User: How does this 93-residue minibinder sit on its target, the non-homologous end joining protein Ku from Micrococcales?

Target: MGLVSTGVMRTIWKGALTFGLVNVPVKVYSATEDHDVPLHQVHDKDGGRIRYQRTCEVCGETVAYSDIDRAYVDDGQTVVLTKDDLAALPAEKSREIDVVEFVPSDQVDPLTLDKPYYLEPDSKSPKAYVLLRKTLEQTDRTAIVRFTLRQKTRLAALRVRGKVLVLQTLLWSDEVREAEFPSLDEDVRISKKELELSSSLVDSYSADFDPEEFVDEYQKELRTLIDAKIEAGETFDVAETFGGDAEKAADGGEVIDLMEALRASVARSKEKRSKNAG

Starting design: GAYQYFELDNVIVEIFIFPLPEGGSFRVIILIYHGGRVDPFDFRGIRTNEDVNKALDKVMYYISDRFTPDQLLDLYEEISEIVKRNIELLRRQ

Backbone model:
């Protein structure tokens, strides 16, 4: 099994932007990915991957995932919340991204910005999508939206980036800590000359921001080290197996083997990207 | 067959479900993508929800070193719901 690149975007969710009678069907994609080299814990003696088991502290048994509940624990109290308890909570099960209001874009505090997602039109005509995009551009407004994912309501900002609508999740206001640092309450005098000198220094460092001139050197060096150790044969030969109870496929075109599924996944991602580019 | 995607905390999961020719059982393929790598799982002869549970316990064990216990439980619950729901739908069709 060779490596399969995951740099191709995949639809993670489908829904519709709604406000009033307006409905804009969309596909949702994660806009970013982690660039860190993936590392695993291994036993230093034999290179075997470290695996974790779940044991109950009361009975000592390994517990199946189907037998696990969540609990609130505080001050020696344990309140078990069953799957039925959690399912009974009021949760919107709609696949709607509900536009609540439009606000001036500068009122969205950058400190609250969380994960970004791209929205793609999921309809034959992108007209409603394009109209919304152009309206946001012209009015310098950001739409505040609500949607539910995994029974949890998310607050998000809908904004424009080039030709694309971006759904940026927002932290709730009570998730932002107050910055209270007593040393900043001191009455400090700054002279006009000090400001002028400091500003001149800033000017000497000023440039347009080009993020491509910056490279994560740690990750680059780590990749180089890994490649060098592979070339030098500093590896463990740990058998790679597919998980599960793999069996040979029955003769007949209805069953796809694992390699075919991997190829199909890559092809579907490329097809979606090609369609969007066209 | 059935095909589903989802993302959870920078993990992408693909799920393929195919009826087997014998009838009443399914092949379930799960691909877990993280950090440019894929961990593939292929289960044949899945018939019951218990079969799904046992298969997914194996999946979680294999990836147990990559995620927190809470992330593993979240992944299990999402994959379990998707697989069980789609097997039920495929049986009705």
């Amino acid at each position: 099994m060779g490596l399969v690149s995951t740099g191709v975007m995949r639809t993670i969710w489908k829904g519709a932007l709604t406000f009033g009678l307006v409905n804009v069907p969309v596909k949702v994609y994660s806009a970013t990915e982690d660039h860190d080299v993936p590392l695993h814990q291994v036993h230093d003696k034999d290179g075997g991957r470290i695996r974790y088991q779940r044991t109950c502290e009361v009975c000592g048994e390994t517990v199946a995932y189907s037998d696990i509940d969540r609990a609130y624990v505080d001050d020696g109290q344990t309140v078990v919340l069953t799957k039925d308890d959690l399912a009974a909570l009021p949760a919107e099960k709609s696949r709607e991204i509900d536009v609540v209001e439009f606000v001036p874009s500068d009122q969205v505090d950058p400190l609250t910005l969380d994960k970004p997602y791209y929205l793609e039109p999921d309809s034959k005509s992108p007209k409603a999508y394009v109209l919304l995009r152009k309206t946001l551009e012209q009015t310098d407004r950001t739409a505040i939206v609500r949607f539910t994912l995994r029974q949890k309501t998310r607050l998000a900002a809908l904004r424009v980036r080039g030709k694309v609508l971006v759904l940026q999740t927002l932290l709730w206001s009570d998730e932002v800590r107050e910055a209270e640092f007593p040393s900043l309450d001191e009455d400090v005098r700054i002279s006009k000359k000090e400001l002028e000198l400091s500003s001149s220094l800033v000017d000497s460092y000023s440039a347009d921001f080009d993020p491509e001139e910056f490279v994560d050197e740690y990750q680059k060096e780590l990749r180089t080290l890994i490649d060098a150790k592979i070339e030098a044969g500093e590896t463990f030969d740990v058998a790679e197996t597919f998980g599960g109870d793999a069996e040979k496929a029955a003769d007949g075109g209805e069953v796809i083997d694992l390699m075919e599924a991997l190829r199909a996944s890559v092809a579907r991602s490329k097809e979606k990207r090609s369609k969007n580019a066209g | 067959g059935a095909y589903q995607y989802f993302e959870l905390d920078n993990v992408i999961v693909e799920i393929f479900i195919f009826p087997l020719p014998e009838g009443g059982s399914f092949r379930v393929i799960i691909l877990i993508y993280h950090g440019g790598r894929v961990d593939p799982f292929d289960f044949r002869g899945i018939r019951t929800n218990e079969d799904v549970n046992k298969a997914l316990d194996k999946v979680m064990y294999y990836i147990s070193d990559r995620f927190t216990p809470d992330q593993l439980l979240d992944l299990y619950e999402e994959i379990s719901e998707i697989v069980k729901r789609n097997i039920e739908l495929l049986r009705r069709q």

Advisor: The structures and binding effects described here are all predicted, not measured. The binder's first strand lies against Ku's R10, T11, I12 and R150. Its two helices gather around Ku's Y65, while its acidic D65, D74, E77 and E78 pair with target arginines.

User: What does R27L/M60W/L73W do to the binder?

Advisor: It ranks far lower than the start, which stays the best design so far. Both tryptophans still meet Ku's Y65, but the binder's S64 and D65 lose bonds to Ku's Y52 and R51. The added bulk may disturb that loop's fit.

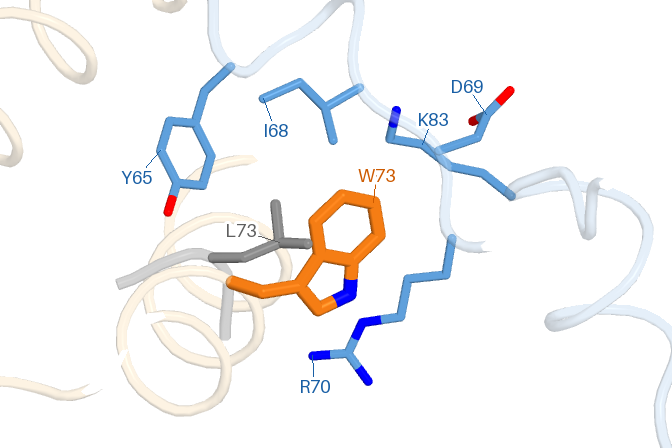
L73W near Ku's Y65, I68 and R70, with the old side chain gray, the new one orange and target residues blue. Only one of the repeated predictions is pictured each time, with dashes for its possible hydrogen bonds; the text follows the consensus of the predictions, so the two can differ.

User: And Y5P/F16Y/D57E?

Advisor: This mutant ranks higher and becomes the best design so far. P5 trades Ku's R10 for its I12, and Y16 reaches Ku's L262 and V266, where phenylalanine had no lasting contact. E57 adds a salt bridge to Ku's R54, plausibly through its longer reach. No single mutation can take the credit.

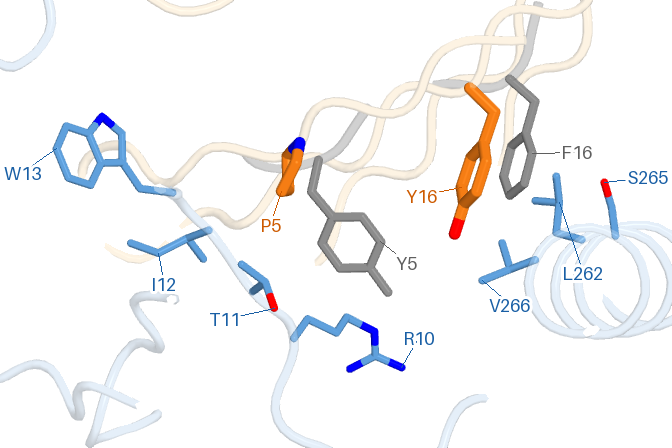
Y5P and F16Y with Ku's T11, I12, L262 and V266.

User: Building on that, what about E7I/G35Y/R37Q?

Advisor: It ranks about the same and is not kept. I7 gives up polar bonds to Ku's S30, K115 and Y117. As the binder shifts, Y35 and Q37 gain hydrogen bonds to Ku's D34 and H40, perhaps offsetting the loss.

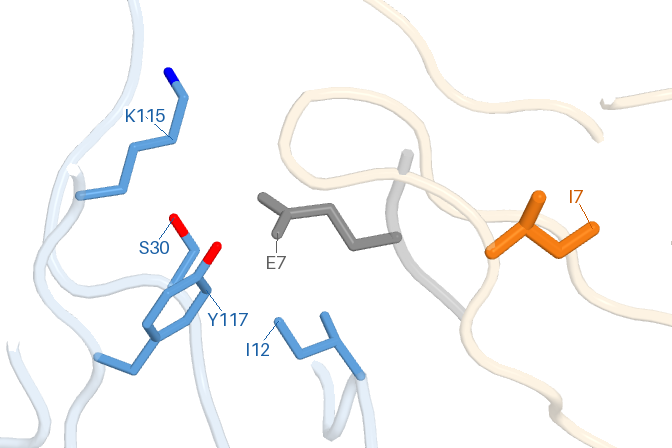
E7I with Ku's I12, S30, K115 and Y117.

User: How does L8I/F18W/L72F fare?

Advisor: The calculation strongly disfavors it. I8 and F72 keep the same partners, while W18 retains Ku's L262 but loses its S265. Some packing elsewhere goes too, though these modest changes hardly explain so large a drop.

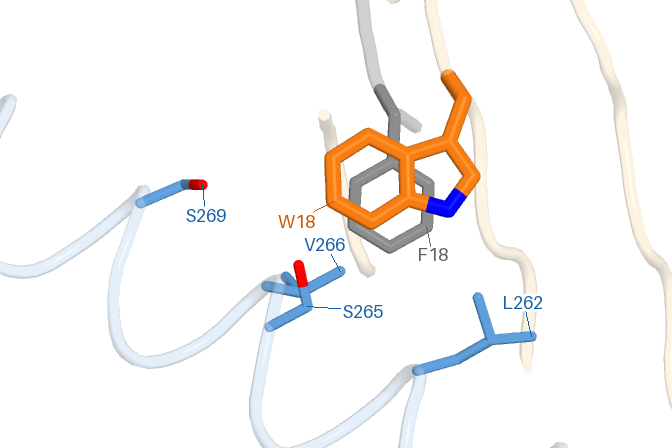
F18W with Ku's L262, S265 and V266.

User: What about F6R/F18L/E77Y?

Advisor: It is expected to hurt. R6 finds no stable partner, and the smaller L18 only grazes Ku's L262. Y77 makes new hydrogen bonds but gives up the salt bridge to Ku's R70. The binder also moves, loosening its first strand's hold.

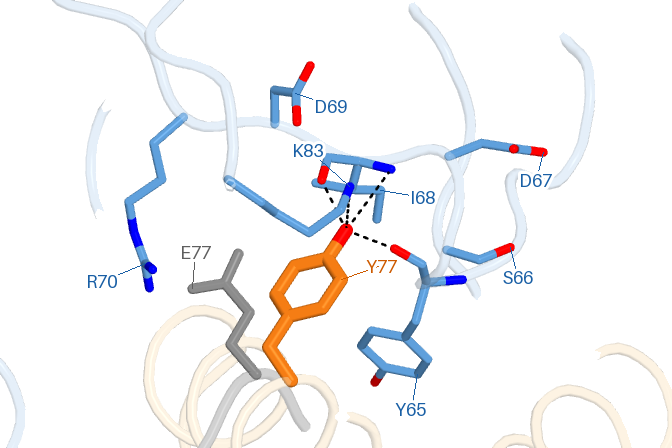
E77Y with Ku's Y65, I68, R70 and K83.

User: And E14S/P40G/E57Q?

Advisor: This one ranks worse. S14 loses a faint contact with Ku's R10, and G40 has less hold on Ku's V255. Neutral Q57 reduces the salt bridge with Ku's R54 to a hydrogen bond, suggesting that charge matters here as well as length.

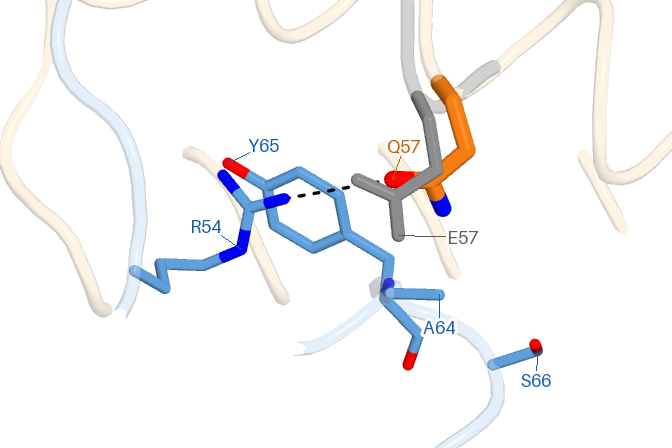
E57Q with Ku's R54, A64 and Y65.

User: What happens with G35R/Y62E/S64D?

Advisor: It is predicted to boost binding and becomes the best design so far. Where glycine only brushed the surface, R35 forms salt bridges with Ku's D34 and D36. E62 sheds most of the tyrosine's contacts, and D64 stays against Ku's Y52 without serine's hydrogen bond. In the shifted pose, the binder's Y61 bonds to Ku's R51. Charge matching may explain the gain, with a base facing acids and new acids near arginines.

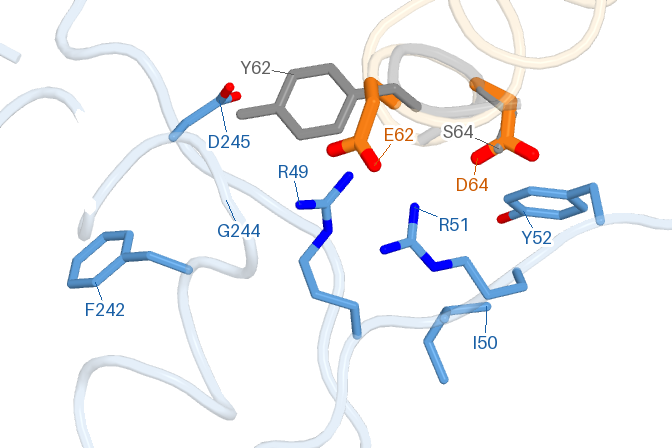
Y62E and S64D with Ku's R49, R51 and Y52.

User: From there, what does L31V/R37Y/L72F do?

Advisor: It ranks far worse. V31 gains Ku's L262, Y37 adds hydrogen bonds to the target backbone from P38 to H40, and F72 stays on Ku's Y65. The binder shifts and loses some loop contacts, but the cause is unclear. Both mutants carrying L72F fall steeply, which casts suspicion on it without isolating it.

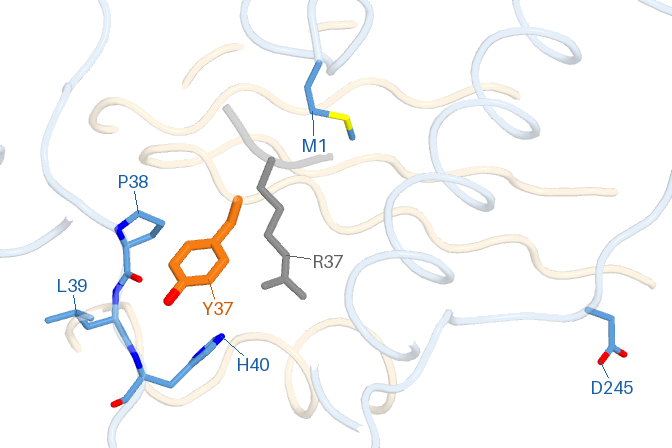
R37Y with Ku's P38, L39 and H40.

User: And P40D/Y61F/Y76L?

Advisor: This is predicted to diminish binding sharply, although D40 gains a salt bridge to Ku's R263. Lacking a hydroxyl, F61 loses the side-chain hydrogen bond to Ku's R51. L76 lets go of Ku's S66, and the binder's L72 leaves Ku's Y65. Either tyrosine could matter.

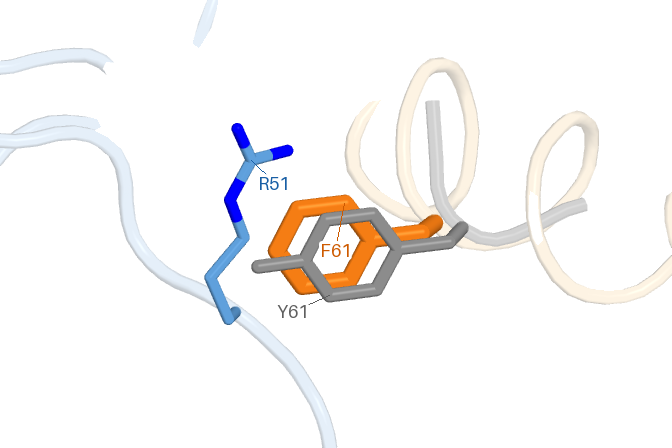
Y61F with Ku's R51.

User: How about E7D/R37Y/P40V?

Advisor: It ranks lower. D7 keeps its charge but loses the hydrogen bonds to Ku's S30 and Y117, perhaps because it is too short. Y37 this time misses Ku's H40, and V40 adds only glancing contacts.

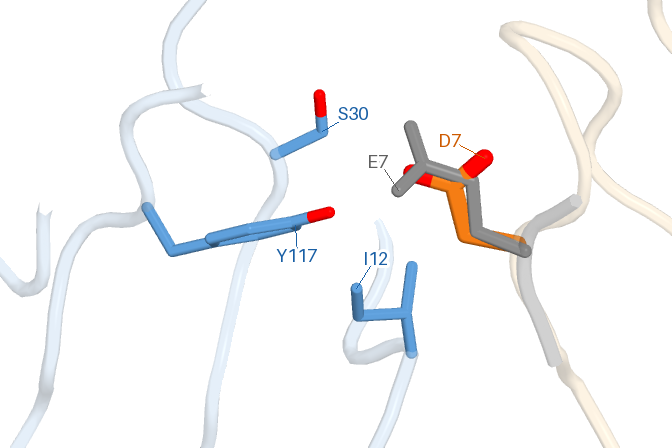
E7D with Ku's I12, S30 and Y117.

User: What comes of E14D/R37H/E78R?

Advisor: The calculation disfavors it. D14 and R78 lose the glutamates' salt bridges to Ku's R10 and R150, respectively, and H37 loses Ku's H40. Shortening one acid and reversing the other's charge probably suits those arginines poorly.

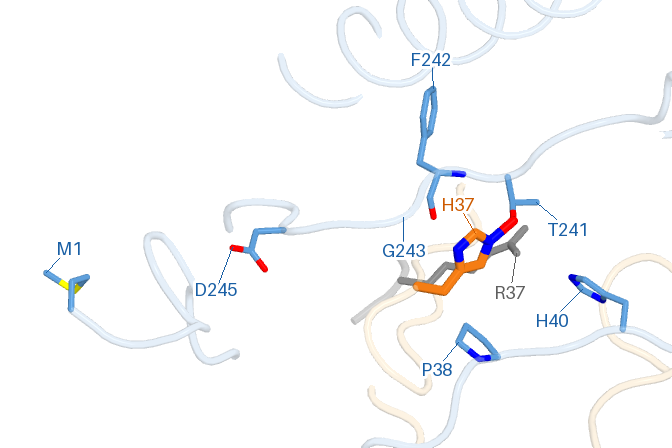
R37H with Ku's P38 and H40.

User: And R27N/R37N/Y76R?

Advisor: This mutant ranks worse. N27 loses a marginal contact with Ku's L258, and the short N37 no longer reaches Ku's H40. R76 keeps the tyrosine's partners, yet the binder's L72 comes off Ku's Y65, as it does in the mutant with Y76L.

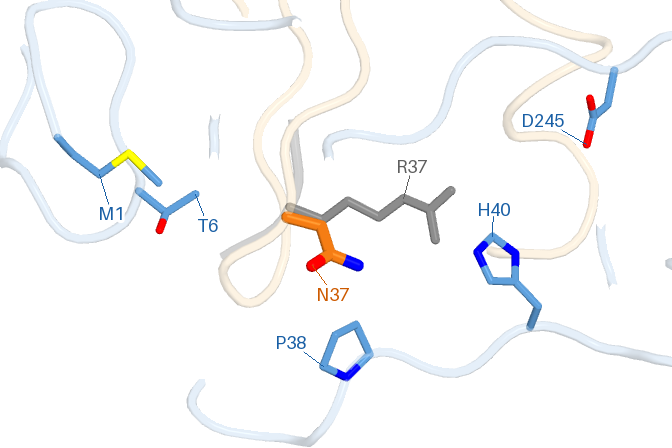
R37N with Ku's P38 and H40.

User: What about E7I/R37D/E78Y?

Advisor: It is expected to hurt. I7 cannot make glutamate's hydrogen bonds to Ku's S30 and Y117, and D37 loses Ku's H40. Y78 still rests on Ku's R150 but lacks the charge for a salt bridge.

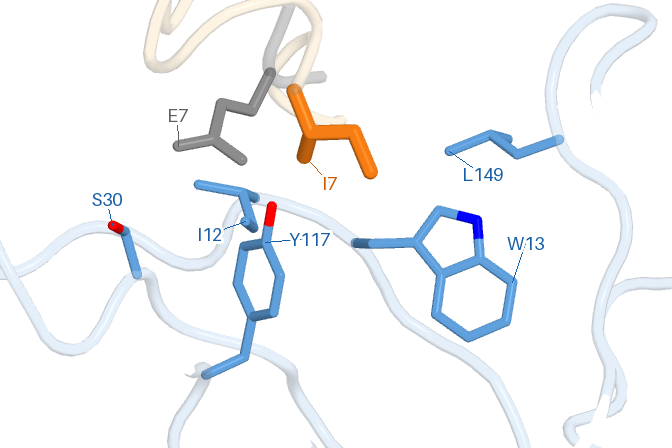
E7I with Ku's I12, S30 and Y117.

User: How does E7D/R37E/D64S do?

Advisor: It ranks lower, even though S64 regains its bond to the backbone of Ku's Y52 and E37 keeps one to Ku's H40. D7 again loses Ku's S30 and Y117, while the binder's R35 stops nestling against Ku's D34 and D36. Bonding to the target's H40 apparently is not enough.

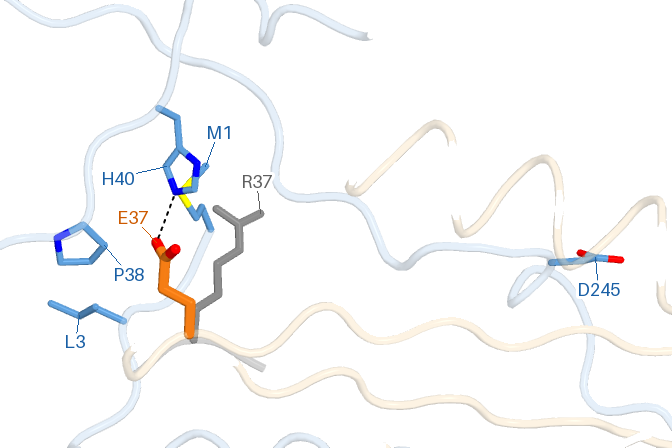
R37E with Ku's P38 and H40.

User: And E14Q/G36Q/N53L?

Advisor: It is predicted to diminish binding. Q36 gains a hydrogen bond to Ku's E33, and L53 remains at the edge of Ku's S66. Q14 exchanges the salt bridge with Ku's R10 for a hydrogen bond. That lost charge, or the loss of a flexible loop glycine, may outweigh the gain.

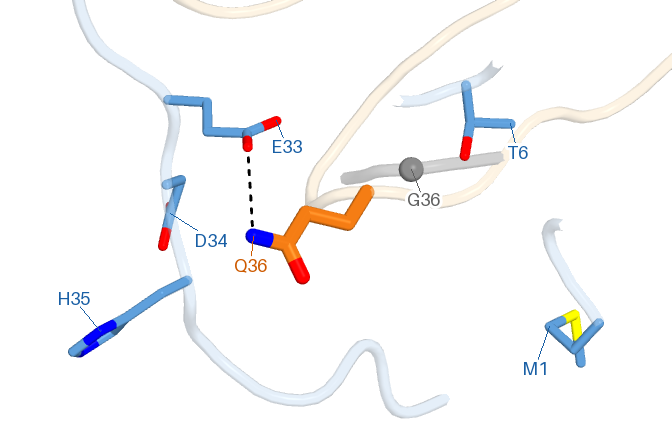
G36Q with Ku's E33, D34 and H35.

User: Which design comes out best, and what does this target want?

Advisor: The best carries Y5P/F16Y/G35R/D57E/Y62E/S64D and ranks far higher than the start, with a confidently predicted interface.

Final design: GAYQPFELDNVIVEIYIFPLPEGGSFRVIILIYHRGRVDPFDFRGIRTNEDVNKALEKVMYEIDDRFTPDQLLDLYEEISEIVKRNIELLRRQ

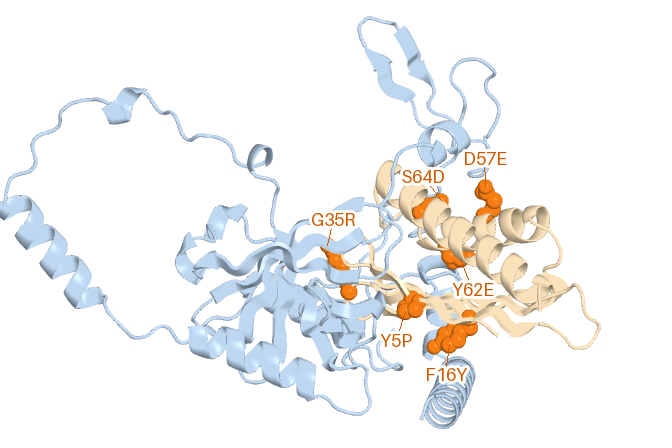
The final complex, with Ku pale blue, the binder pale orange and side chains that differ from the start as orange spheres.

The predictions favor binder acids facing Ku's arginines: E14 at R10, E57 at R54, D65 at R49, D74 and E77 at R70, and E78 at R150. They also favor R35 at Ku's acidic D34 and D36, and hydrogen bonds from E7 to Ku's S30 and Y117, from R37 to Ku's H40, and from Y61 to Ku's R51. Around Ku's Y65, they prefer the largely hydrophobic M60, L72 and Y76.

They disfavor mutants that put bulkier aromatics at binder positions 60, 72 or 73, replace Y61 or Y76, or shorten, neutralize or reverse the interface glutamates. No mutant replacing the binder's E7 or R37 ranks higher, though one replacing both holds level. Because the mutations come in groups, each preference for a single position remains an inference.